Shaping a minibinder against the chaperone HybE

The surface that the binder covered on HybE, a [NiFe]-hydrogenase assembly chaperone from Betaproteobacteria, took in a largely nonpolar helix face, the neighbouring strands and the loops around them. Two helices of the 66-residue binder lay against it, with the loop between them running along the strands. Predicted structures of the complex, and calculations on their interfaces, supplied every binding effect described here; nothing was measured.

Target sequence: MHAENPAARIKAVFRRIHVERMAGLPLLNPALEVAAVGFSRHSDDWRGVLVTPWGINLLLLPAVEDWPVPPPLERAFRQYPAGSFAFLPNHEEGLGDYLACPLISDMKPFADQETALATARACLIALDIAPGQTPADAPGAPDSLERRRFLLRGMKE

Starting binder: REFKSKEDFEKFAEEFKKENPKFGDSFFDLFFNNAGFYLDNDDDDDKSGFYFFIYAVYIVLSELEQ

This is the structural model for those sequences.
């Protein structure tokens, strides 16, 4: 259970994993680094997106004490406006139990960290966009993004 | 926007690529090789939700990159 936003701990643990377990592997994108993106409380979960040289994953960490974790290899599901997303249980020393949803597993197309971070943010925002909604109207979308889109399109609020 | 098939999504992807040349062709294949994260309990008919999620990601991404 994490009483405070676990983003800094997530980043530290995965930076260590990068150096100790993953360094030198040919599947890594060397232009990228570990980043914890947009972690915030969503119901009983700390929800955010982890960017690594080997993938972009939607992570859930416990924000409450009685946080169900399925058996190994069994999926847990979360319902968001965008649909149903499948998570696998994971455990890491220094972080504890968490759930991971592998959004992107091939990181080679990313030329730089800025694009990977922007993609991670876009994934997180898109979770709260239901089919048929205008993406600029998403709950939690930046005010400037929402306003710019309305002004450019001439749409009424 | 609704997507009834992968072909419908690919039409969007071609339009998006023209307007956003920063993103290479392989960039638009990012999600399709790992679609197991999205639960589509029906064989063919529920993929419209998956395509809409990917569409939404690309639309939001294009606005973040401005």
């Amino acid at each position: 259970m994490h009483a405070e936003n676990p983003a800094a701990r997530i980043k530290a643990v995965f930076r260590r994993i990068h150096v100790e377990r993953m360094a030198g592997l040919p599947l890594l994108n060397p232009a990228l680094e570990v980043a914890a993106v947009g972690f915030s409380r969503h119901s009983d979960d700390w929800r955010g997106v982890l960017v690594t040289p080997w993938g972009i994953n939607l992570l859930l960490l416990p924000a409450v004490e009685d946080w169900p974790v399925p058996p190994p290899l069994e999926r847990a599901f979360r319902q968001y406006p965008a649909g149903s997303f499948a998570f696998l249980p994971n455990h890491e020393e220094g972080l504890g139990d968490y759930l991971a949803c592998p959004l992107i597993s091939d990181m080679k197309p990313f030329a730089d960290q800025e694009t990977a971070l922007a993609t991670a943010r876009a994934c997180l925002i898109a979770l709260d966009i239901a089919p048929g909604q205008t993406p600029a109207d998403a709950p939690g979308a930046p005010d400037s993004l929402e306003r710019r889109r309305f002004l450019l399109r001439g749409m009424k609020e | 926007r609704e997507f009834k098939s992968k072909e419908d999504f690919e039409k969007f992807a071609e339009e998006f690529k023209k307007e956003n040349p920063k993103f290479g062709d392989s960039f638009f294949d990012l999600f399709f090789n790992n679609a197991g994260f999205y639960l589509d309990n029906d064989d063919d008919d529920d993929k419209s939700g998956f395509y809409f999620f990917i569409y939404a990601v690309y639309i939001v991404l294009s606005e973040l990159e401005q």

Each design was made from the best design so far and compared with it. All swaps were in the binder, and the partners named for them belong to the target.

The first design changed phenylalanine 23 to leucine, phenylalanine 37 to tryptophan, isoleucine 59 to threonine and leucine 61 to isoleucine. It was expected to be a much weaker binder, and no reliable complex emerged. In the binder's loop, Phe37 had rested against Phe85, Cys101 and Leu103. Tryptophan may have fitted poorly there, though the other swaps could equally have been responsible.

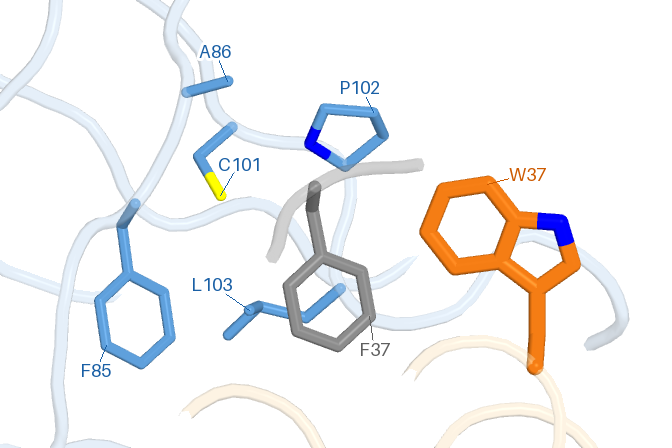
Phenylalanine 37 to tryptophan, overlaid on the earlier pose near target Phe85, Cys101 and Leu103, with the old side chain gray, the new one orange and target residues blue. Throughout, dashed lines are the polar contacts of just the one model drawn; the text follows the consensus of the predictions, so the two can differ.

Swapping leucine 30 to valine, asparagine 34 to glycine and tyrosine 38 to arginine was predicted to weaken binding. Val30 no longer reached Phe110, and Arg38 lost the tyrosine's hydrogen bond to the Ala82 backbone. Glycine, having no side chain, gave up the asparagine's hydrogen bonds to Ser105 and the Pro102 backbone, which had plausibly anchored the loop.

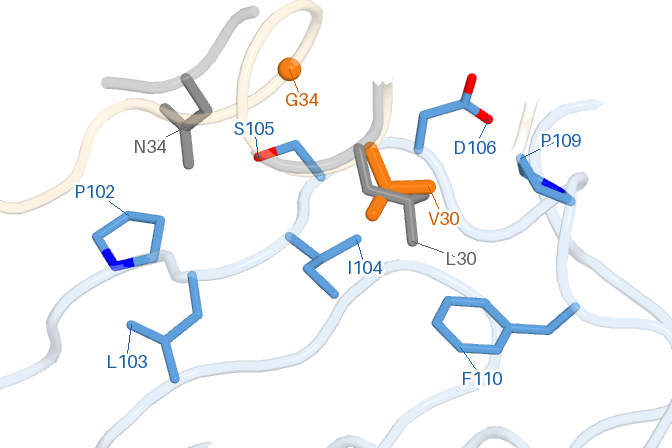
Leucine 30 to valine and asparagine 34 to glycine, near target Pro102, Ser105 and Phe110.

Changing leucine 39 to methionine, alanine 56 to valine and glutamate 65 to leucine was predicted to strengthen binding. Met39 kept the leucine's contacts with Phe77 and Ser84. In the binder's third helix, Val56 added Ala126 to its contact with Ile129, and Leu65 settled against Glu114, Thr115 and Ala118, which glutamate had only grazed. Fuller nonpolar packing and the removal of a negative charge beside Glu114 may both have helped. This became the best design so far.

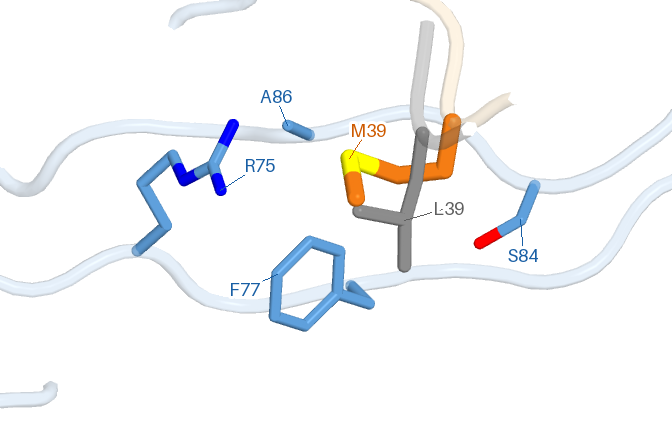
Leucine 39 to methionine, beside target Phe77 and Ser84.

A design with arginine 1 to aspartate, phenylalanine 27 to histidine and phenylalanine 52 to methionine was expected to be a much weaker binder. Position 1 had no lasting contact either way. The more polar His27 left Pro109, Phe110 and Thr115, while Met52 lost most of the packing along Ile129, Ala130 and Pro131. The binder shifted, and several loop hydrogen bonds disappeared.

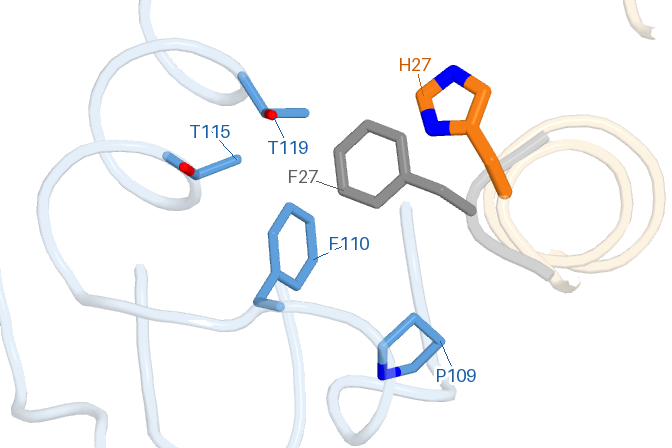
Phenylalanine 27 to histidine, near target Pro109, Phe110 and Thr115.

Phenylalanine 53 to valine, paired with leucine 64 to phenylalanine, was predicted to weaken binding. Phe53 had spanned Phe85, Ala126 and Leu127, a gap that valine was probably too short to fill. The binder adopted another pose, with Val53 out of steady contact and Phe64 trading Arg121 for Glu114.

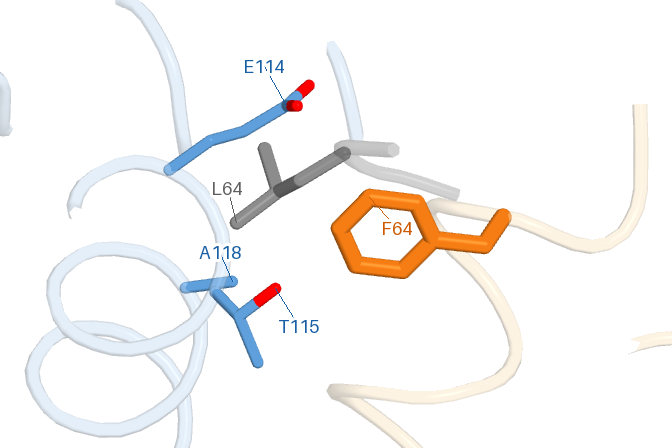
Leucine 64 to phenylalanine near target Glu114 and Ala118, with the old binder overlaid on the new pose.

With glutamate 19 to leucine and glutamate 63 to lysine, the binder was expected to be much weaker, and its placement was uncertain. Glu19 had no lasting partner, but Glu63 had formed a salt bridge with Arg153. Lysine would turn that attraction into repulsion, a likely contributor.

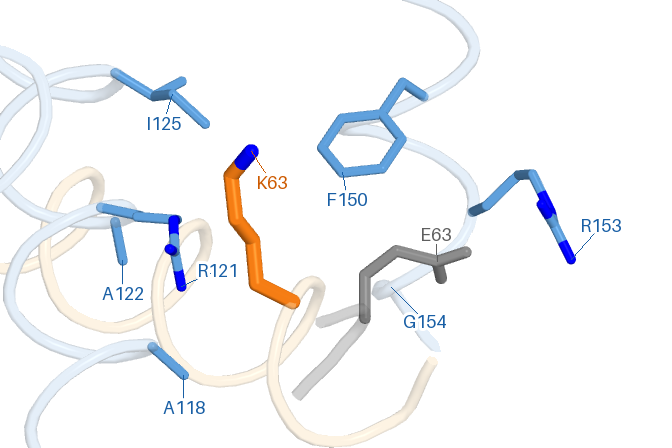
Glutamate 63 to lysine, overlaid on the earlier pose near target Arg121 and Arg153.

Swapping serine 26 to glutamate, asparagine 34 to glycine and glycine 49 to arginine was predicted to weaken binding greatly. Glu26 gained packing against Pro109, but the binder sat differently and the hydrogen bonds of position 34 were gone again. Gly49 had lain close to Ala82 and Pro131, perhaps leaving little room for arginine.

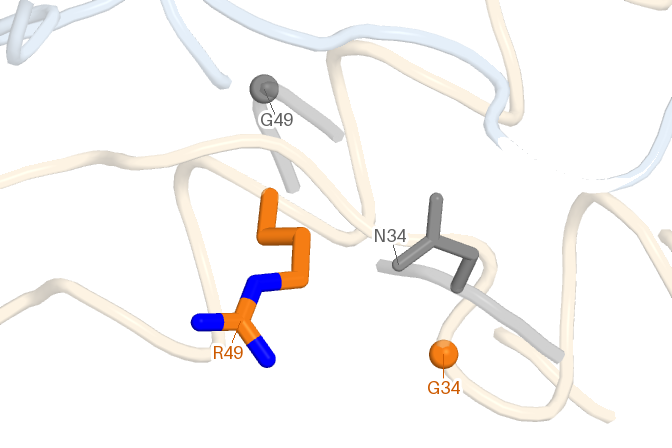
Asparagine 34 to glycine and glycine 49 to arginine, with the old binder overlaid on the new pose and no target residue near enough to draw.

The design carrying phenylalanine 37 to histidine and leucine 64 to lysine was expected to be a far weaker binder, with no dependable pose. Both swaps put polar groups where nonpolar ones had packed, and Lys64 would have brought a positive charge toward Arg121.

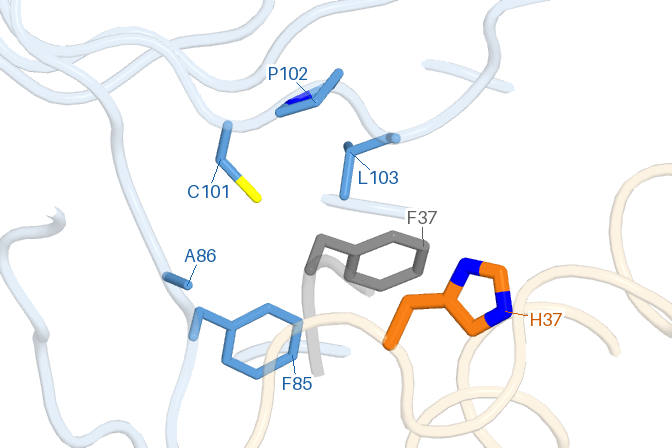
Phenylalanine 37 to histidine, overlaid on the earlier pose near target Phe85, Cys101 and Leu103.

Together, phenylalanine 27 to tryptophan, leucine 61 to threonine, glutamate 63 to serine and leucine 65 to glutamine were predicted to weaken binding severely. The binder could not be placed with confidence. The swaps added bulk beside Phe110, removed the salt bridge partner of Arg153 and made both leucines facing Ala118 polar, so no single cause stood out.

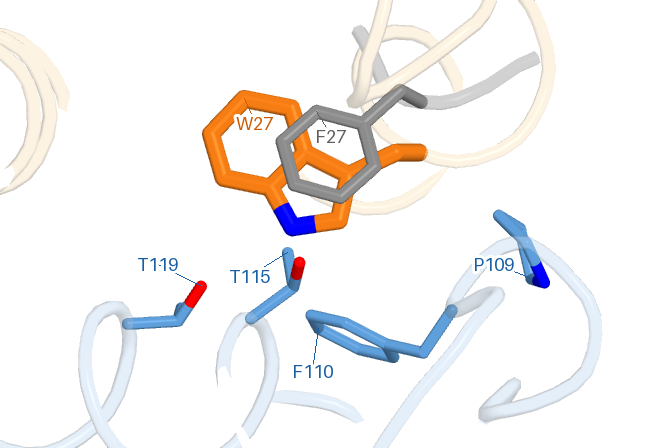
Phenylalanine 27 to tryptophan, overlaid on the earlier pose near target Pro109, Phe110 and Thr115.

Changing phenylalanine 53 to isoleucine and leucine 64 to valine gave what was expected to be a much weaker binder, without a trustworthy pose. The swaps kept both sites nonpolar but shortened their reach toward Phe85 and Arg121 respectively, suggesting that shape mattered too.

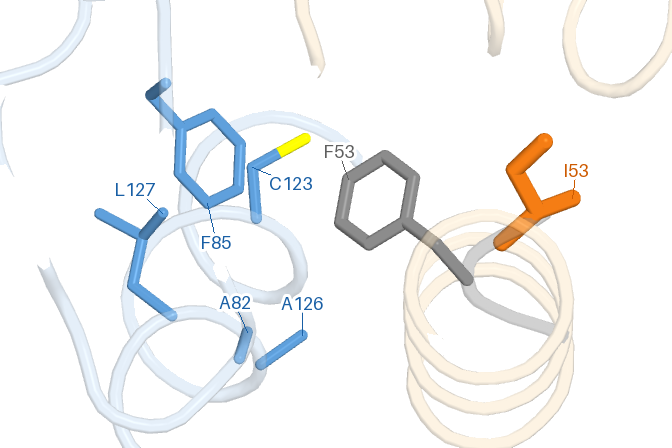
Phenylalanine 53 to isoleucine, near target Phe85, Ala126 and Leu127.

Serine 26 to glutamate, leucine 30 to valine and glycine 49 to arginine were predicted to weaken binding sharply. Glu26 met Pro109, and Val30 retained Ile104, Pro109 and Phe110, so those contacts explained little. The pose changed, as it had with Arg49 before, casting suspicion on that bulky side chain.

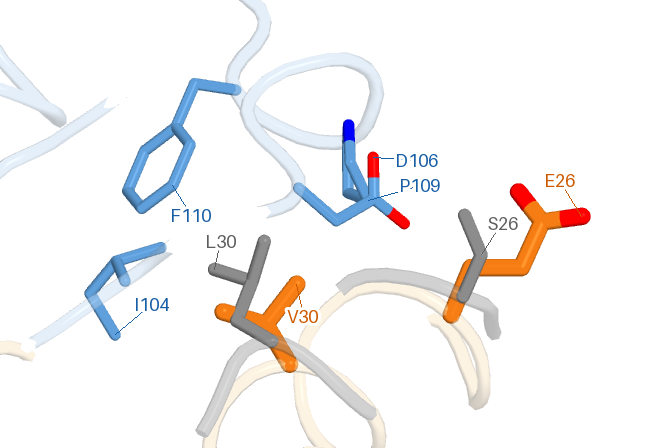
Leucine 30 to valine and serine 26 to glutamate, near target Ile104, Pro109 and Phe110.

Another design combined glutamate 19 to isoleucine, phenylalanine 37 to threonine, phenylalanine 53 to valine and leucine 61 to isoleucine, and was expected to be a weaker binder. It lay in a different pose, where none of the new residues held a steady contact. Removing both rings that had met Phe85 probably contributed.

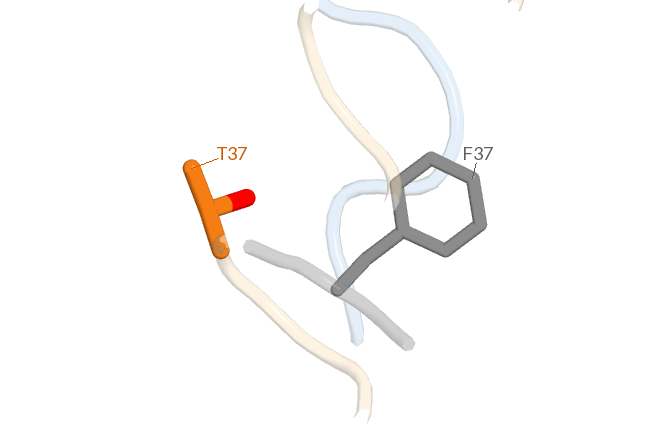
Phenylalanine 37 to threonine, with the old binder overlaid on the new pose and no target residue within drawing range.

Swapping leucine 30 to phenylalanine, phenylalanine 31 to serine and phenylalanine 37 to tryptophan was predicted to weaken binding. Phe30 kept the leucine's partners, but small, polar Ser31 could not reproduce the packing against Leu103, Ile104 and Cys123. The binder shifted, and Trp37, despite its size, retained only Phe85.

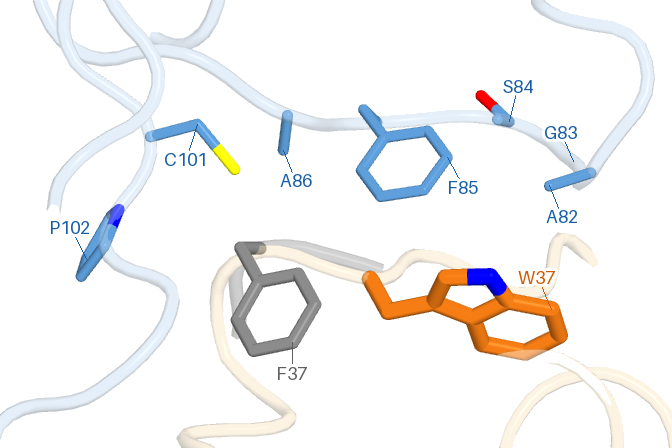
Phenylalanine 37 to tryptophan, near target Phe85, Ala86 and Cys101.

The design with alanine 13 to lysine, serine 26 to glutamate, tyrosine 38 to arginine and aspartate 40 to lysine was expected to be a stronger binder. Lys13 made no lasting contact, while Glu26 packed against Pro109. The loop's pairing with the target strand moved along by one residue: Arg38 and Lys40 took over the backbone hydrogen bonds to Ala86 and Ser84 from the binder's Phe37 and Met39. This arrangement may have offset the repulsion between Arg38 and the nearby Arg75. Since Glu26 and Arg38 had also appeared in designs predicted to be weaker, their effect seemed to depend on context. All four swaps passed into the best design so far.

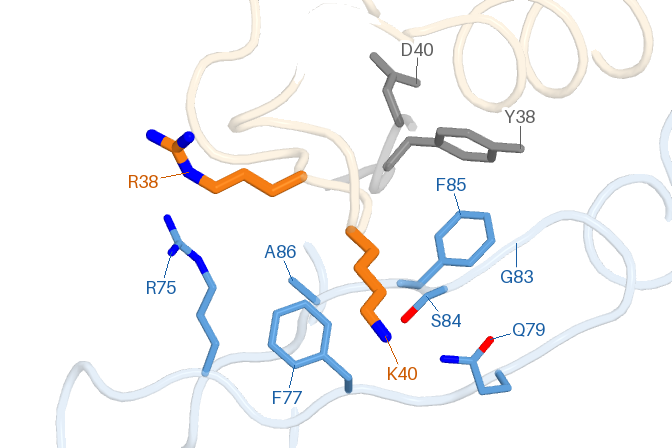
Tyrosine 38 to arginine and aspartate 40 to lysine, near target Arg75, Ser84 and Ala86.

Changing phenylalanine 52 to tyrosine, phenylalanine 53 to leucine and leucine 64 to tyrosine was predicted to weaken binding greatly. Tyr52 gained a hydrogen bond to the Gln133 backbone but left Ile129, and Tyr64 reached Ile125 and Pro142 but left Ala122. Leu53 lost Cys123 and Leu127, and the binder's Asn34 lost its bond to Ser105. The new peripheral contacts apparently could not repay these central losses.

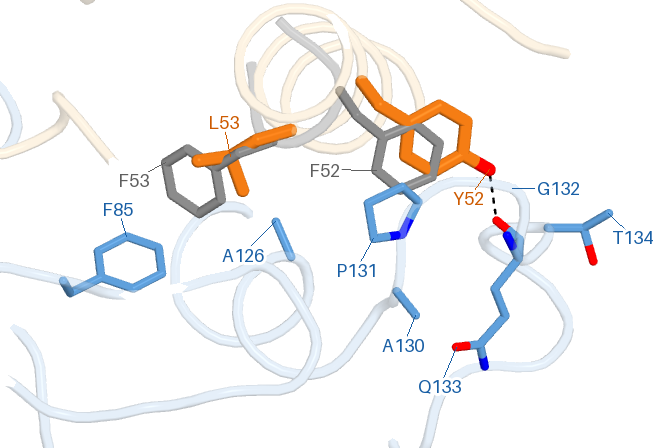
Phenylalanine 52 to tyrosine and phenylalanine 53 to leucine, near target Phe85, Ala126 and Gln133.

A design with phenylalanine 31 to tyrosine, phenylalanine 53 to isoleucine and leucine 65 to phenylalanine was expected to be a much weaker binder. No convincing complex formed. Possible causes included a hydroxyl buried near Leu103 and Ile104, lost reach toward Phe85 and crowding at Ala118.

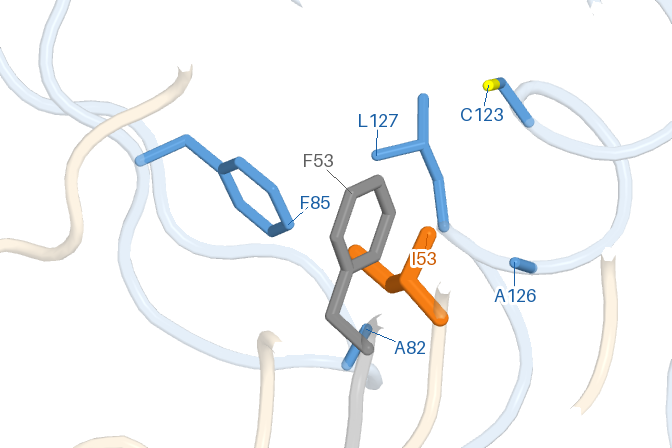
Phenylalanine 53 to isoleucine, beside target Phe85, Cys123 and Leu127.

Glutamate 26 to aspartate, phenylalanine 27 to tyrosine, phenylalanine 37 to glutamate and phenylalanine 53 to tryptophan were predicted to weaken binding markedly. Asp26 and Tyr27 kept the old contacts, but charged Glu37 left its nonpolar site. In the altered pose, Trp53 lay against Leu103 and Ile104, perhaps too large for the space beside Phe85.

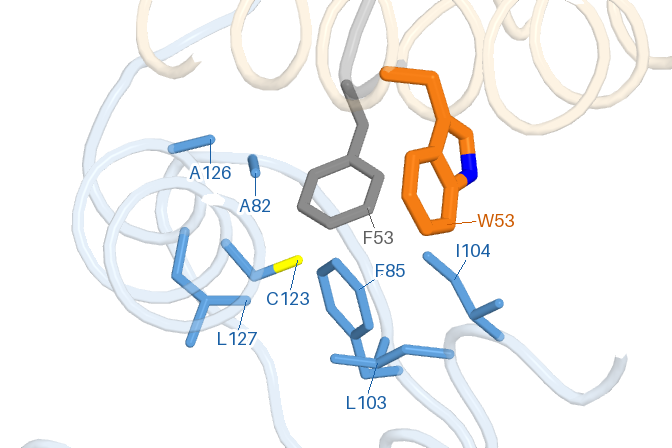
Phenylalanine 53 to tryptophan, near target Phe85, Leu103 and Ile104.

Swapping phenylalanine 27 to methionine and leucine 30 to valine was predicted to strengthen binding. Met27 kept Phe110 and exchanged Thr115 for Pro109, while Val30 kept Ile104 and Pro109 but released Phe110. Flexible methionine may have fitted well beside the smaller valine, although the contacts alone did not explain the gain. Both swaps were kept.

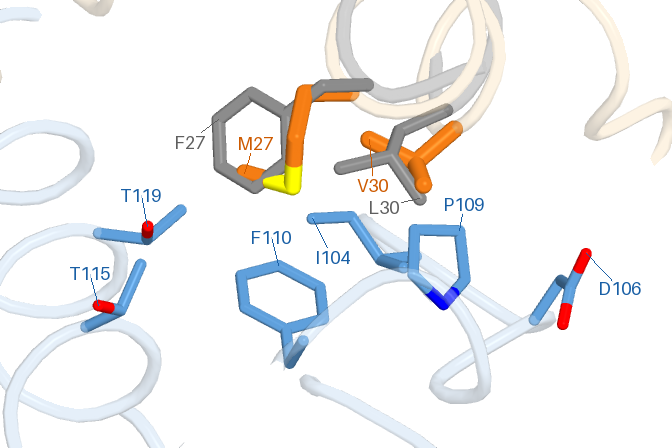
Leucine 30 to valine and phenylalanine 27 to methionine, near target Ile104, Pro109 and Phe110.

That design was the best overall, with a confidently modelled interface, and was expected to be a much stronger binder than the starting one.

Final binder: REFKSKEDFEKFKEEFKKENPKFGDEMFDVFFNNAGFRMKNDDDDDKSGFYFFIYVVYIVLSELLQ

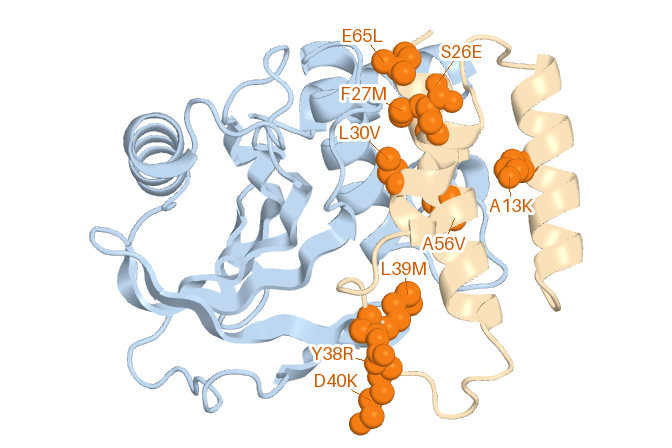
The final complex, with the target pale blue, the binder pale orange and side chains that differ from the start as orange spheres.

The predictions favored a nonpolar centre built on the binder's Phe31, Phe37 and Phe53, covering the target's Phe85, Leu103, Ile104 and Cys123. Every design that replaced one of these rings fared worse, though always with other swaps present. Along the target helix from Thr115 to Ile129, they favored aliphatic binder residues, namely valines at 56, 57 and 60 and leucines at 61, 64 and 65, with Phe52 at the far end. Binder Met27 and Val30 together suited the target's patch around Pro109.

In the binder's loop, the predictions favored keeping the hydrogen bonds of Asn34 and the backbone pairing with the target's Ser84 and Ala86, where Arg38 and Lys40 were accommodated. They argued against resizing the central rings or making them polar, putting arginine in place of binder Gly49, and giving up the negative charge at binder position 63.